A binder for this YgiT-type zinc finger domain-containing protein, from the Bacteroidota/Chlorobiota group, faces a mixed surface. Aliphatic and aromatic side chains favor burial, while the polar groups among them need water or hydrogen-bond partners.

Target sequence: MNNKCNNCGNETFHDGIVNHVLEINGHIYAIKNIPAKICDRCEAKFFNPETYDTVYKLIYNPKSPKRKIEAELLEFS

Starting minibinder: NSYKSQEELFDAIIELMVFIGEKMEKGTPKQKAELEKIRDQFKELGAKHGAKDPEGMKIFIKLLEELRSVAEKVEAN

This is the structural model for those sequences.
Amino acid sequence: MNNKCNNCGNETFHDGIVNHVLEINGHIYAIKNIPAKICDRCEAKFFNPETYDTVYKLIYNPKSPKRKIEAELLEFS
Amino acid sequence: NSYKSQEELFDAIIELMVFIGEKMEKGTPKQKAELEKIRDQFKELGAKHGAKDPEGMKIFIKLLEELRSVAEKVEAN
Repeated sequence: MNNKCNNCGNETFHDGIVNHVLEINGHIYAIKNIPAKICDRCEAKFFNPETYDTVYKLIYNPKSPKRKIEAELLEFS
Repeated sequence: NSYKSQEELFDAIIELMVFIGEKMEKGTPKQKAELEKIRDQFKELGAKHGAKDPEGMKIFIKLLEELRSVAEKVEAN
């Protein structure tokens, strides 16, 4: 990211943390504390290539036990 | 709107990285090198496009589909 928000052209950013839930191959993952650069003007979120690598490794790493959480499964029907 | 686009972009990048990782596990050294280049291009694209940029999102999704197609063909030698 080179000084300029690709979404709105603003040149200032702040660091932030985002949480994300996604489904990969039928499995649901919650990833907390993902670092992001956030545009001060339009709030677009940008992630370094290394951040994508880290999320991938968290999901794909067979060595670490993943912490479990409880969630309610709700169906529209 | 823009919120769903952010999640779709993040999901698409991670899903493609998982797909590429699975192909790399089964690939020859040449196939692994080609797949790693594709993965690097995809991460750089993800780093450039903000989740609130609808026009950039359409372009990114099209490029994502093209890169996935290229990755699928790496084994076709």

All structures and outcomes here are computed, and none has been checked by experiment. Each candidate carries swaps in the binder and is compared with the template, the best design so far. Residues are the binder's unless marked as the target's.

Is binding lower or higher after p.Glu15Asp and p.Glu44Lys?

Prediction: Neither; essentially the same. In helix 1, the shorter Asp15 only grazes target Ile24, where glutamate packs. In helix 2, Lys44 gives up a faint touch on target Pro49. Neither contact seems essential, and the template stays.

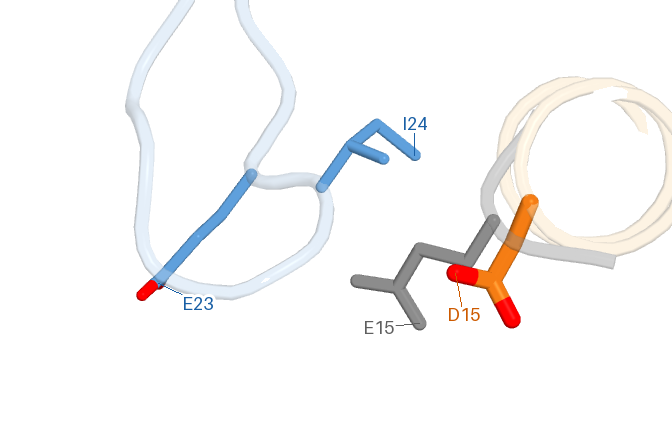
Swap p.Glu15Asp beside target Glu23 and Ile24, with the old side chain gray, the new orange and target residues blue. Dashes in these pictures mark polar contacts in a single prediction; the description keeps to bonds found in a majority of the models.

Could you tell me whether p.Ile14Glu, p.Glu25Pro, p.Glu44Ser and p.His49Ser improve affinity?

Prediction: No, affinity drops, and no reliable pose emerges. Ile14 normally nestles against target Leu22, Tyr52 and Val55, a greasy spot for a charge. Proline may also distort helix 1 and cannot replace Glu25's hydrogen bond to target Tyr60.

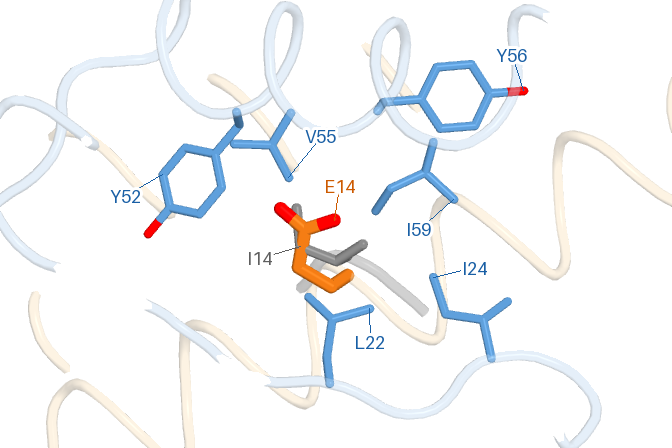
Swap p.Ile14Glu among target Leu22, Tyr52 and Val55.

Would p.Glu7Met, p.Ile13Glu and p.Glu15Lys leave the binder binding any differently?

Prediction: Yes, more weakly, with its placement uncertain. In the template, these helix 1 residues rest on target His20, Tyr52 and Ile24, respectively. Putting a charge where Ile13 covers an aromatic ring is one plausible cost.

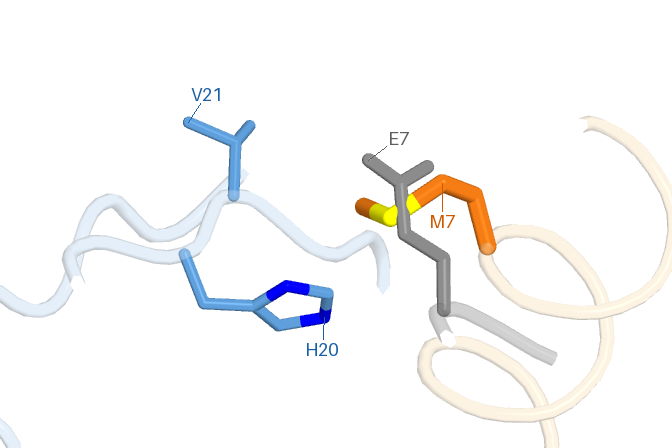
Swap p.Glu7Met near target His20 and Val21, overlaid on the template's pose.

Would p.Glu44Met and p.His49Tyr disrupt binding?

Prediction: No, they greatly enhance it, and this candidate becomes the template. Met44 packs against target Pro49, which glutamate hardly reaches; a flexible nonpolar chain suits that ring. In the loop, Tyr49 meets target Asn6, whereas histidine has no lasting partner. Either swap could be responsible.

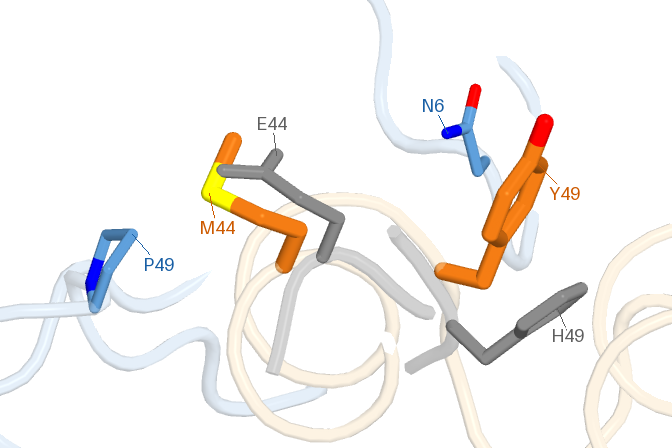
Swaps p.His49Tyr and p.Glu44Met with target Asn6 and Pro49.

Does binding fall or rise after p.Glu15Leu, p.Ala47Phe and p.Tyr49Thr?

Prediction: It falls sharply, leaving no dependable pose. Ala47 in helix 2 fits against target Asn48 and Pro49, where phenylalanine may be too bulky. The ring that meets target Asn6 is also removed.

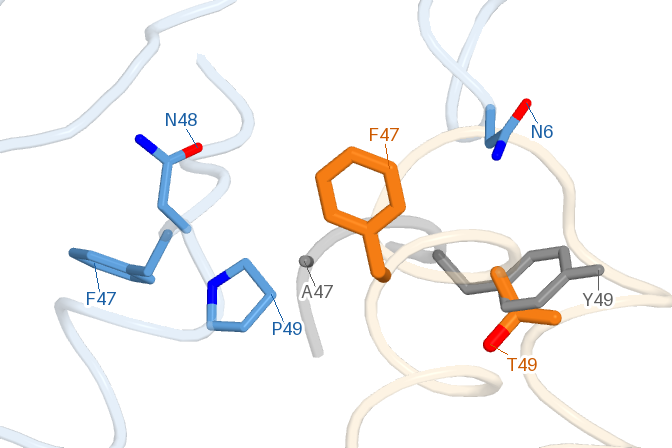
Swaps p.Ala47Phe and p.Tyr49Thr near target Asn6, Asn48 and Pro49, overlaid on the template's pose.

I'd be obliged to know whether p.Lys58Arg, p.Arg68Glu and p.Glu72Asp improve affinity.

Prediction: Yes, affinity improves, and the template takes all three. These helix 3 positions have no stable target contact before or after, so any effect is presumably indirect. Elsewhere, Gln6 gains packing on target Phe46 and Arg39 a hydrogen bond to target Tyr56, while Tyr49 leaves target Asn6.

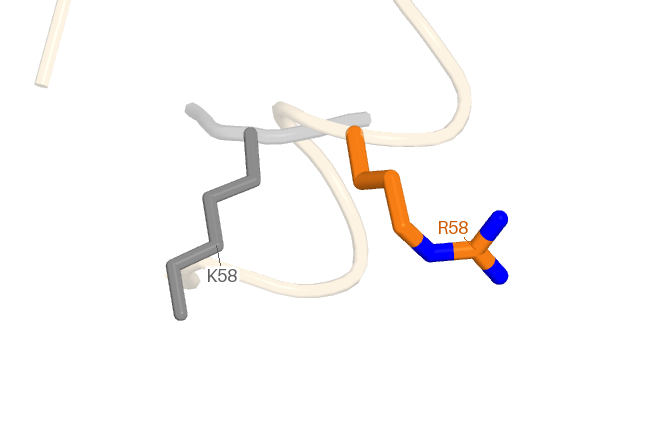
Swap p.Lys58Arg, with no target residue near enough to draw.

Would p.Glu7Ala and p.Lys48Glu make binding any different from the template's?

Prediction: No, essentially no different, so the template stands. Ala7 loses the salt bridge to target Lys45 and most contact with target His20, suggesting both are dispensable. Glu48 keeps the hydrogen bond to target Asn6, which uses the binder's backbone.

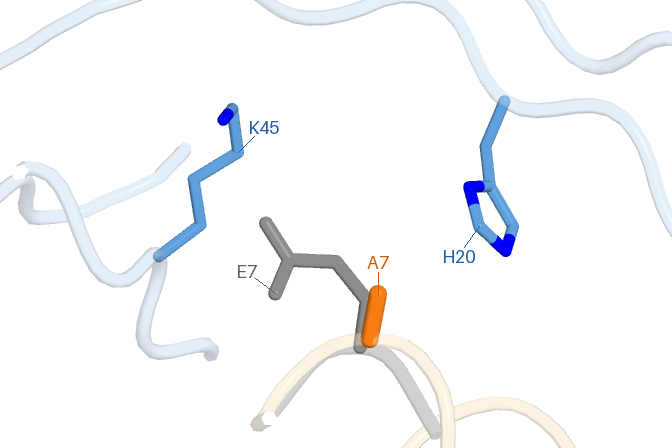
Swap p.Glu7Ala beside target His20 and Lys45.

Would p.Glu22Val, p.Asp40Thr, p.Leu64Glu and p.Glu65Ser disrupt binding?

Prediction: No, they enhance it, and all four enter the template. Val22 in helix 1 gives up hydrogen bonds to target Asn25 and Tyr60, just brushing the latter. The other positions stay clear of the target, so contacts do not explain the gain.

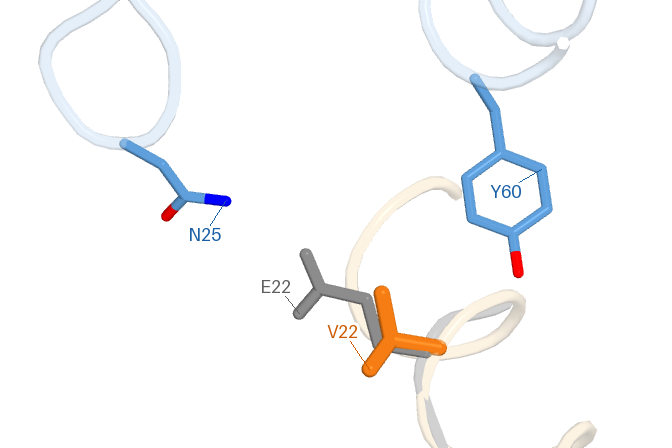
Swap p.Glu22Val near target Asn25 and Tyr60.

Is binding lower or higher after p.Glu7Arg and p.Met17Arg?

Prediction: Much lower, with no trustworthy pose. Met17 in helix 1 lies against target Tyr52 and Tyr56, where burying a charge could be costly. Arg7 might also repel target Lys45, the glutamate's partner.

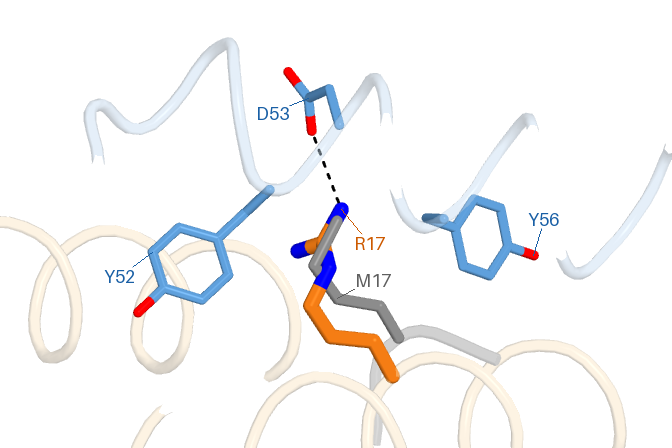
Swap p.Met17Arg near target Tyr52, Asp53 and Tyr56.

Could you tell me whether p.Gln6Leu, p.Glu25Asn and p.Ala47Gly improve affinity?

Prediction: No, affinity drops steeply. Leu6 extends its packing from target Phe46 to Ala44 and Lys45, and Asn25 still bonds to target Tyr60. Gly47, however, loses the fit against target Asn48 and Pro49 and may loosen helix 2.

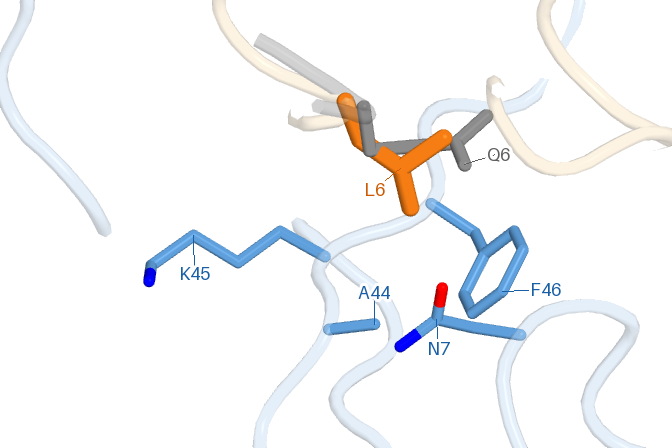
Swap p.Gln6Leu beside target Ala44, Lys45 and Phe46.

Would p.Ile13Leu, p.Met17Leu, p.Val18Ala and p.Gly46His change how the binder binds?

Prediction: Yes, it binds far more weakly. Both leucines keep their tyrosine partners, but Ala18 loses target Ile24. His46 packs and hydrogen-bonds with target Tyr52, which glycine only skims. Hydrogen bonds to target Tyr56 and Tyr60 vanish, perhaps because the added bulk shifts the binder.

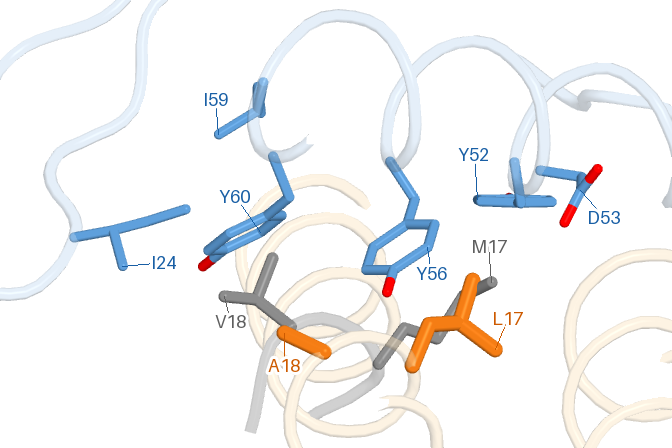
Swaps p.Val18Ala and p.Met17Leu near target Ile24, Tyr52, Tyr56 and Tyr60.

Would p.Glu7Ser, p.Ala47Gln and p.Gly50Ala disrupt binding?

Prediction: Yes, severely. Gln47 adds a hydrogen bond to target Asn48, and loop residue Ala50 newly packs on target Asn7 and Phe46. Yet Arg39 loses target Tyr56 and Gln6 loses target Phe46, hinting at a displaced fit. Ser7 forfeits the salt bridge, though that loss is tolerated with alanine.

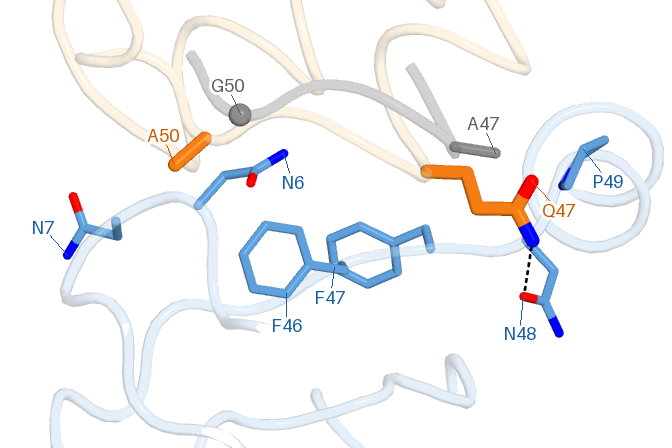
Swaps p.Ala47Gln and p.Gly50Ala near target Asn7, Phe46, Asn48 and Pro49.

Is binding weaker or stronger after p.Gln6Lys, p.Phe10Met, p.Arg39His and p.Gly46Leu?

Prediction: Far weaker, and the pose is unresolved. Phe10 in helix 1 fills a pocket formed by target His20, Phe47, Tyr52 and Val55, and methionine lacks its flat ring. His39 may fall short of target Tyr56, and Leu46 may crowd target Tyr52.

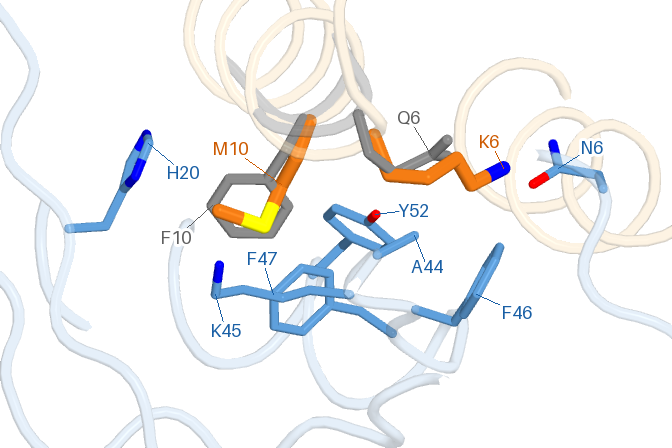
Swaps p.Phe10Met and p.Gln6Lys near target His20, Phe46, Phe47 and Tyr52.

I'd be obliged to know whether p.Phe10Ser, p.Asp11His and p.Ala47Val improve affinity.

Prediction: No, affinity drops. Little Ser10 loses target His20 and Val55, probably leaving the pocket underfilled. His11 trades a hydrogen bond to target His20 for one to the target's Val21 backbone, and Val47 reaches target Tyr52, evidently without enough compensation.

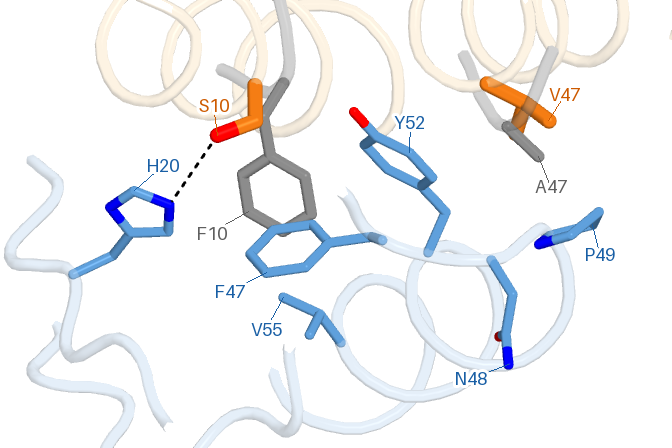
Swaps p.Phe10Ser and p.Ala47Val near target His20, Phe47, Pro49 and Tyr52.

Would p.Phe10Tyr, p.Val18Lys and p.Lys52Arg leave the binder binding any differently?

Prediction: Yes, much more weakly. Tyr10 hydrogen-bonds to target His20 but loses target Val55, and charged Lys18 abandons target Ile24. Although Arg52 in the loop bonds to target Asn7, both hydrogen bonds to target Tyr60 disappear. New polar contacts seem poor payment for lost nonpolar packing.

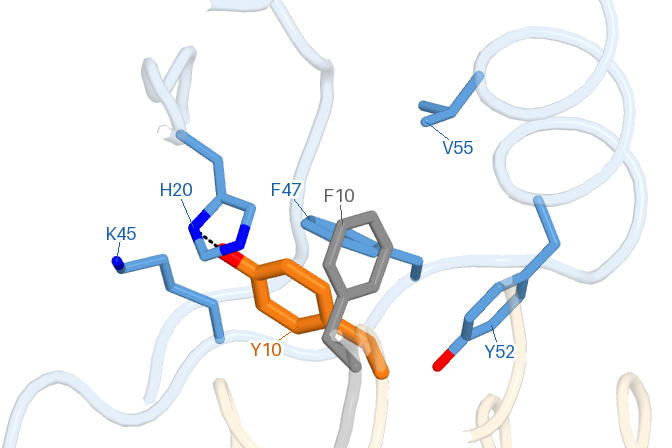
Swap p.Phe10Tyr among target His20, Phe47, Tyr52 and Val55.

Would p.Phe10Tyr, p.Glu15Leu and p.Lys43Leu disrupt binding?

Prediction: Yes, heavily, and no convincing pose remains. Lys43 in helix 2 lays its chain along target Pro49 and Tyr52 and pairs its charge with target Asp53; leucine cannot form that salt bridge. Tyr10's hydroxyl may again suit the pocket poorly.

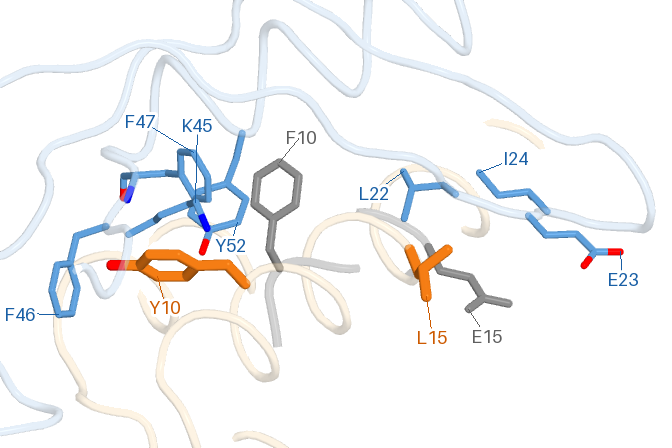
Swaps p.Phe10Tyr and p.Glu15Leu near target Leu22, Ile24, Phe47 and Tyr52.

Is binding lower or higher after p.Gly21Ala and p.Gly46Leu?

Prediction: Much lower. Ala21 packs on target Tyr60 in place of glycine's backbone hydrogen bond. Leu46 presses on target Tyr52, while Ala47 loses target Asn48. Either side chain may wedge apart surfaces that glycine lets approach.

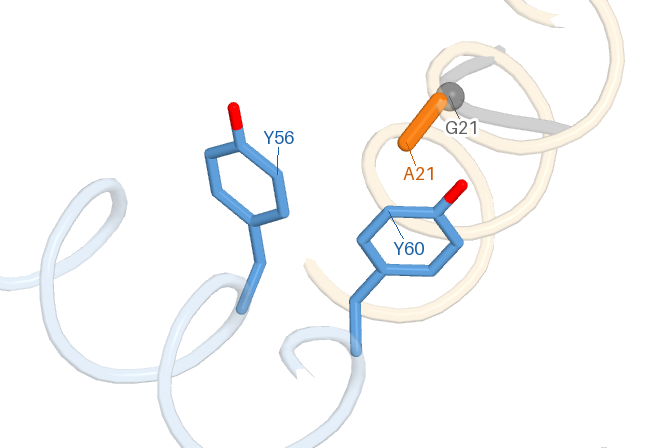
Swap p.Gly21Ala beside target Tyr56 and Tyr60.

Could you tell me whether p.Glu15Arg and p.Ala47Ile improve affinity?

Prediction: No, affinity is steady, and the template is kept. Arg15 packs on target Ile24 and bonds to the target's Glu23 backbone. Ile47 reaches target Tyr52, but it loses target Asn48, and Met44 loses target Pro49. Gains and losses may cancel.

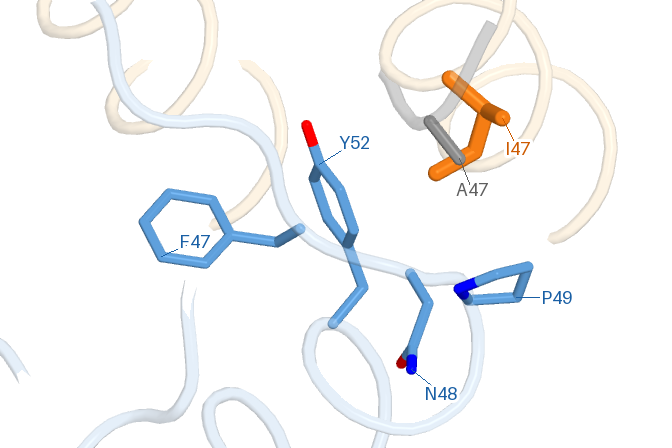
Swap p.Ala47Ile near target Asn48, Pro49 and Tyr52.

Would p.Glu7Asp, p.Met44Phe and p.Gly46Met make binding any different?

Prediction: Yes, far weaker. Asp7 retains the salt bridge to target Lys45, and Phe44 still packs on target Pro49, so lost contacts offer no explanation. Met46 now leans on target Tyr52, suggesting crowding again, though this swap is not tested alone.

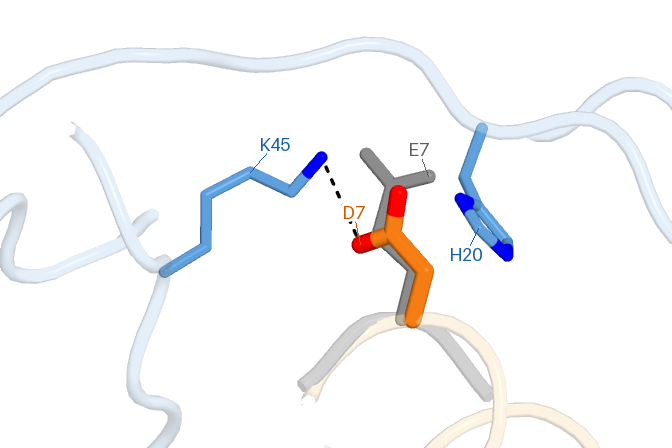
Swap p.Glu7Asp beside target His20 and Lys45.

The best design carries p.Glu22Val, p.Asp40Thr, p.Glu44Met, p.His49Tyr, p.Lys58Arg, p.Leu64Glu, p.Glu65Ser, p.Arg68Glu and p.Glu72Asp. It is predicted to bind far better than the start, through a confidently modelled interface.

Final sequence: NSYKSQEELFDAIIELMVFIGVKMEKGTPKQKAELEKIRTQFKMLGAKYGAKDPEGMRIFIKLESELESVADKVEAN

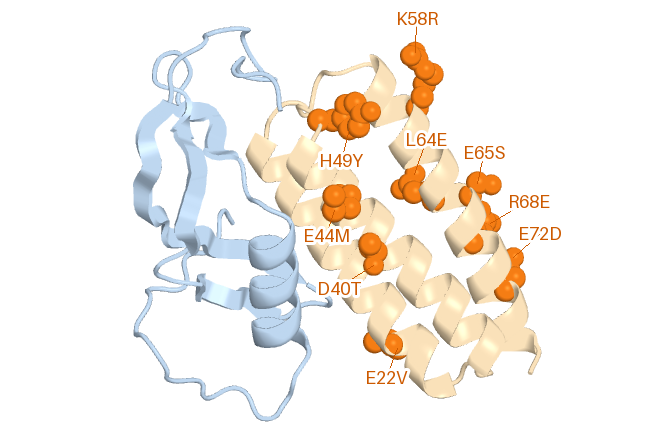
The final complex, with the target pale blue, the binder pale orange and side chains that differ from the start as orange spheres.

The predictions favor a nonpolar face on helix 1: Phe10 in the pocket by target Phe47, with Ile13, Ile14, Met17 and Val18 covering target Leu22, Ile24, Tyr52, Val55 and Tyr56. Around it, they favor polar partners: Asp11 for target His20, Glu25 for target Tyr60, Arg39 for target Tyr56 and Lys43 for target Asp53. Methionine at 44 and alanine at 47 suit target Pro49, with isoleucine tolerated at 47. Positions 7 and 15 accept some variety.

Because swaps come in groups, these individual preferences remain inferences. The predictions argue against charges on the nonpolar face, replacing Phe10, and adding side chains at Gly21 or Gly46, even where a swap makes a new contact.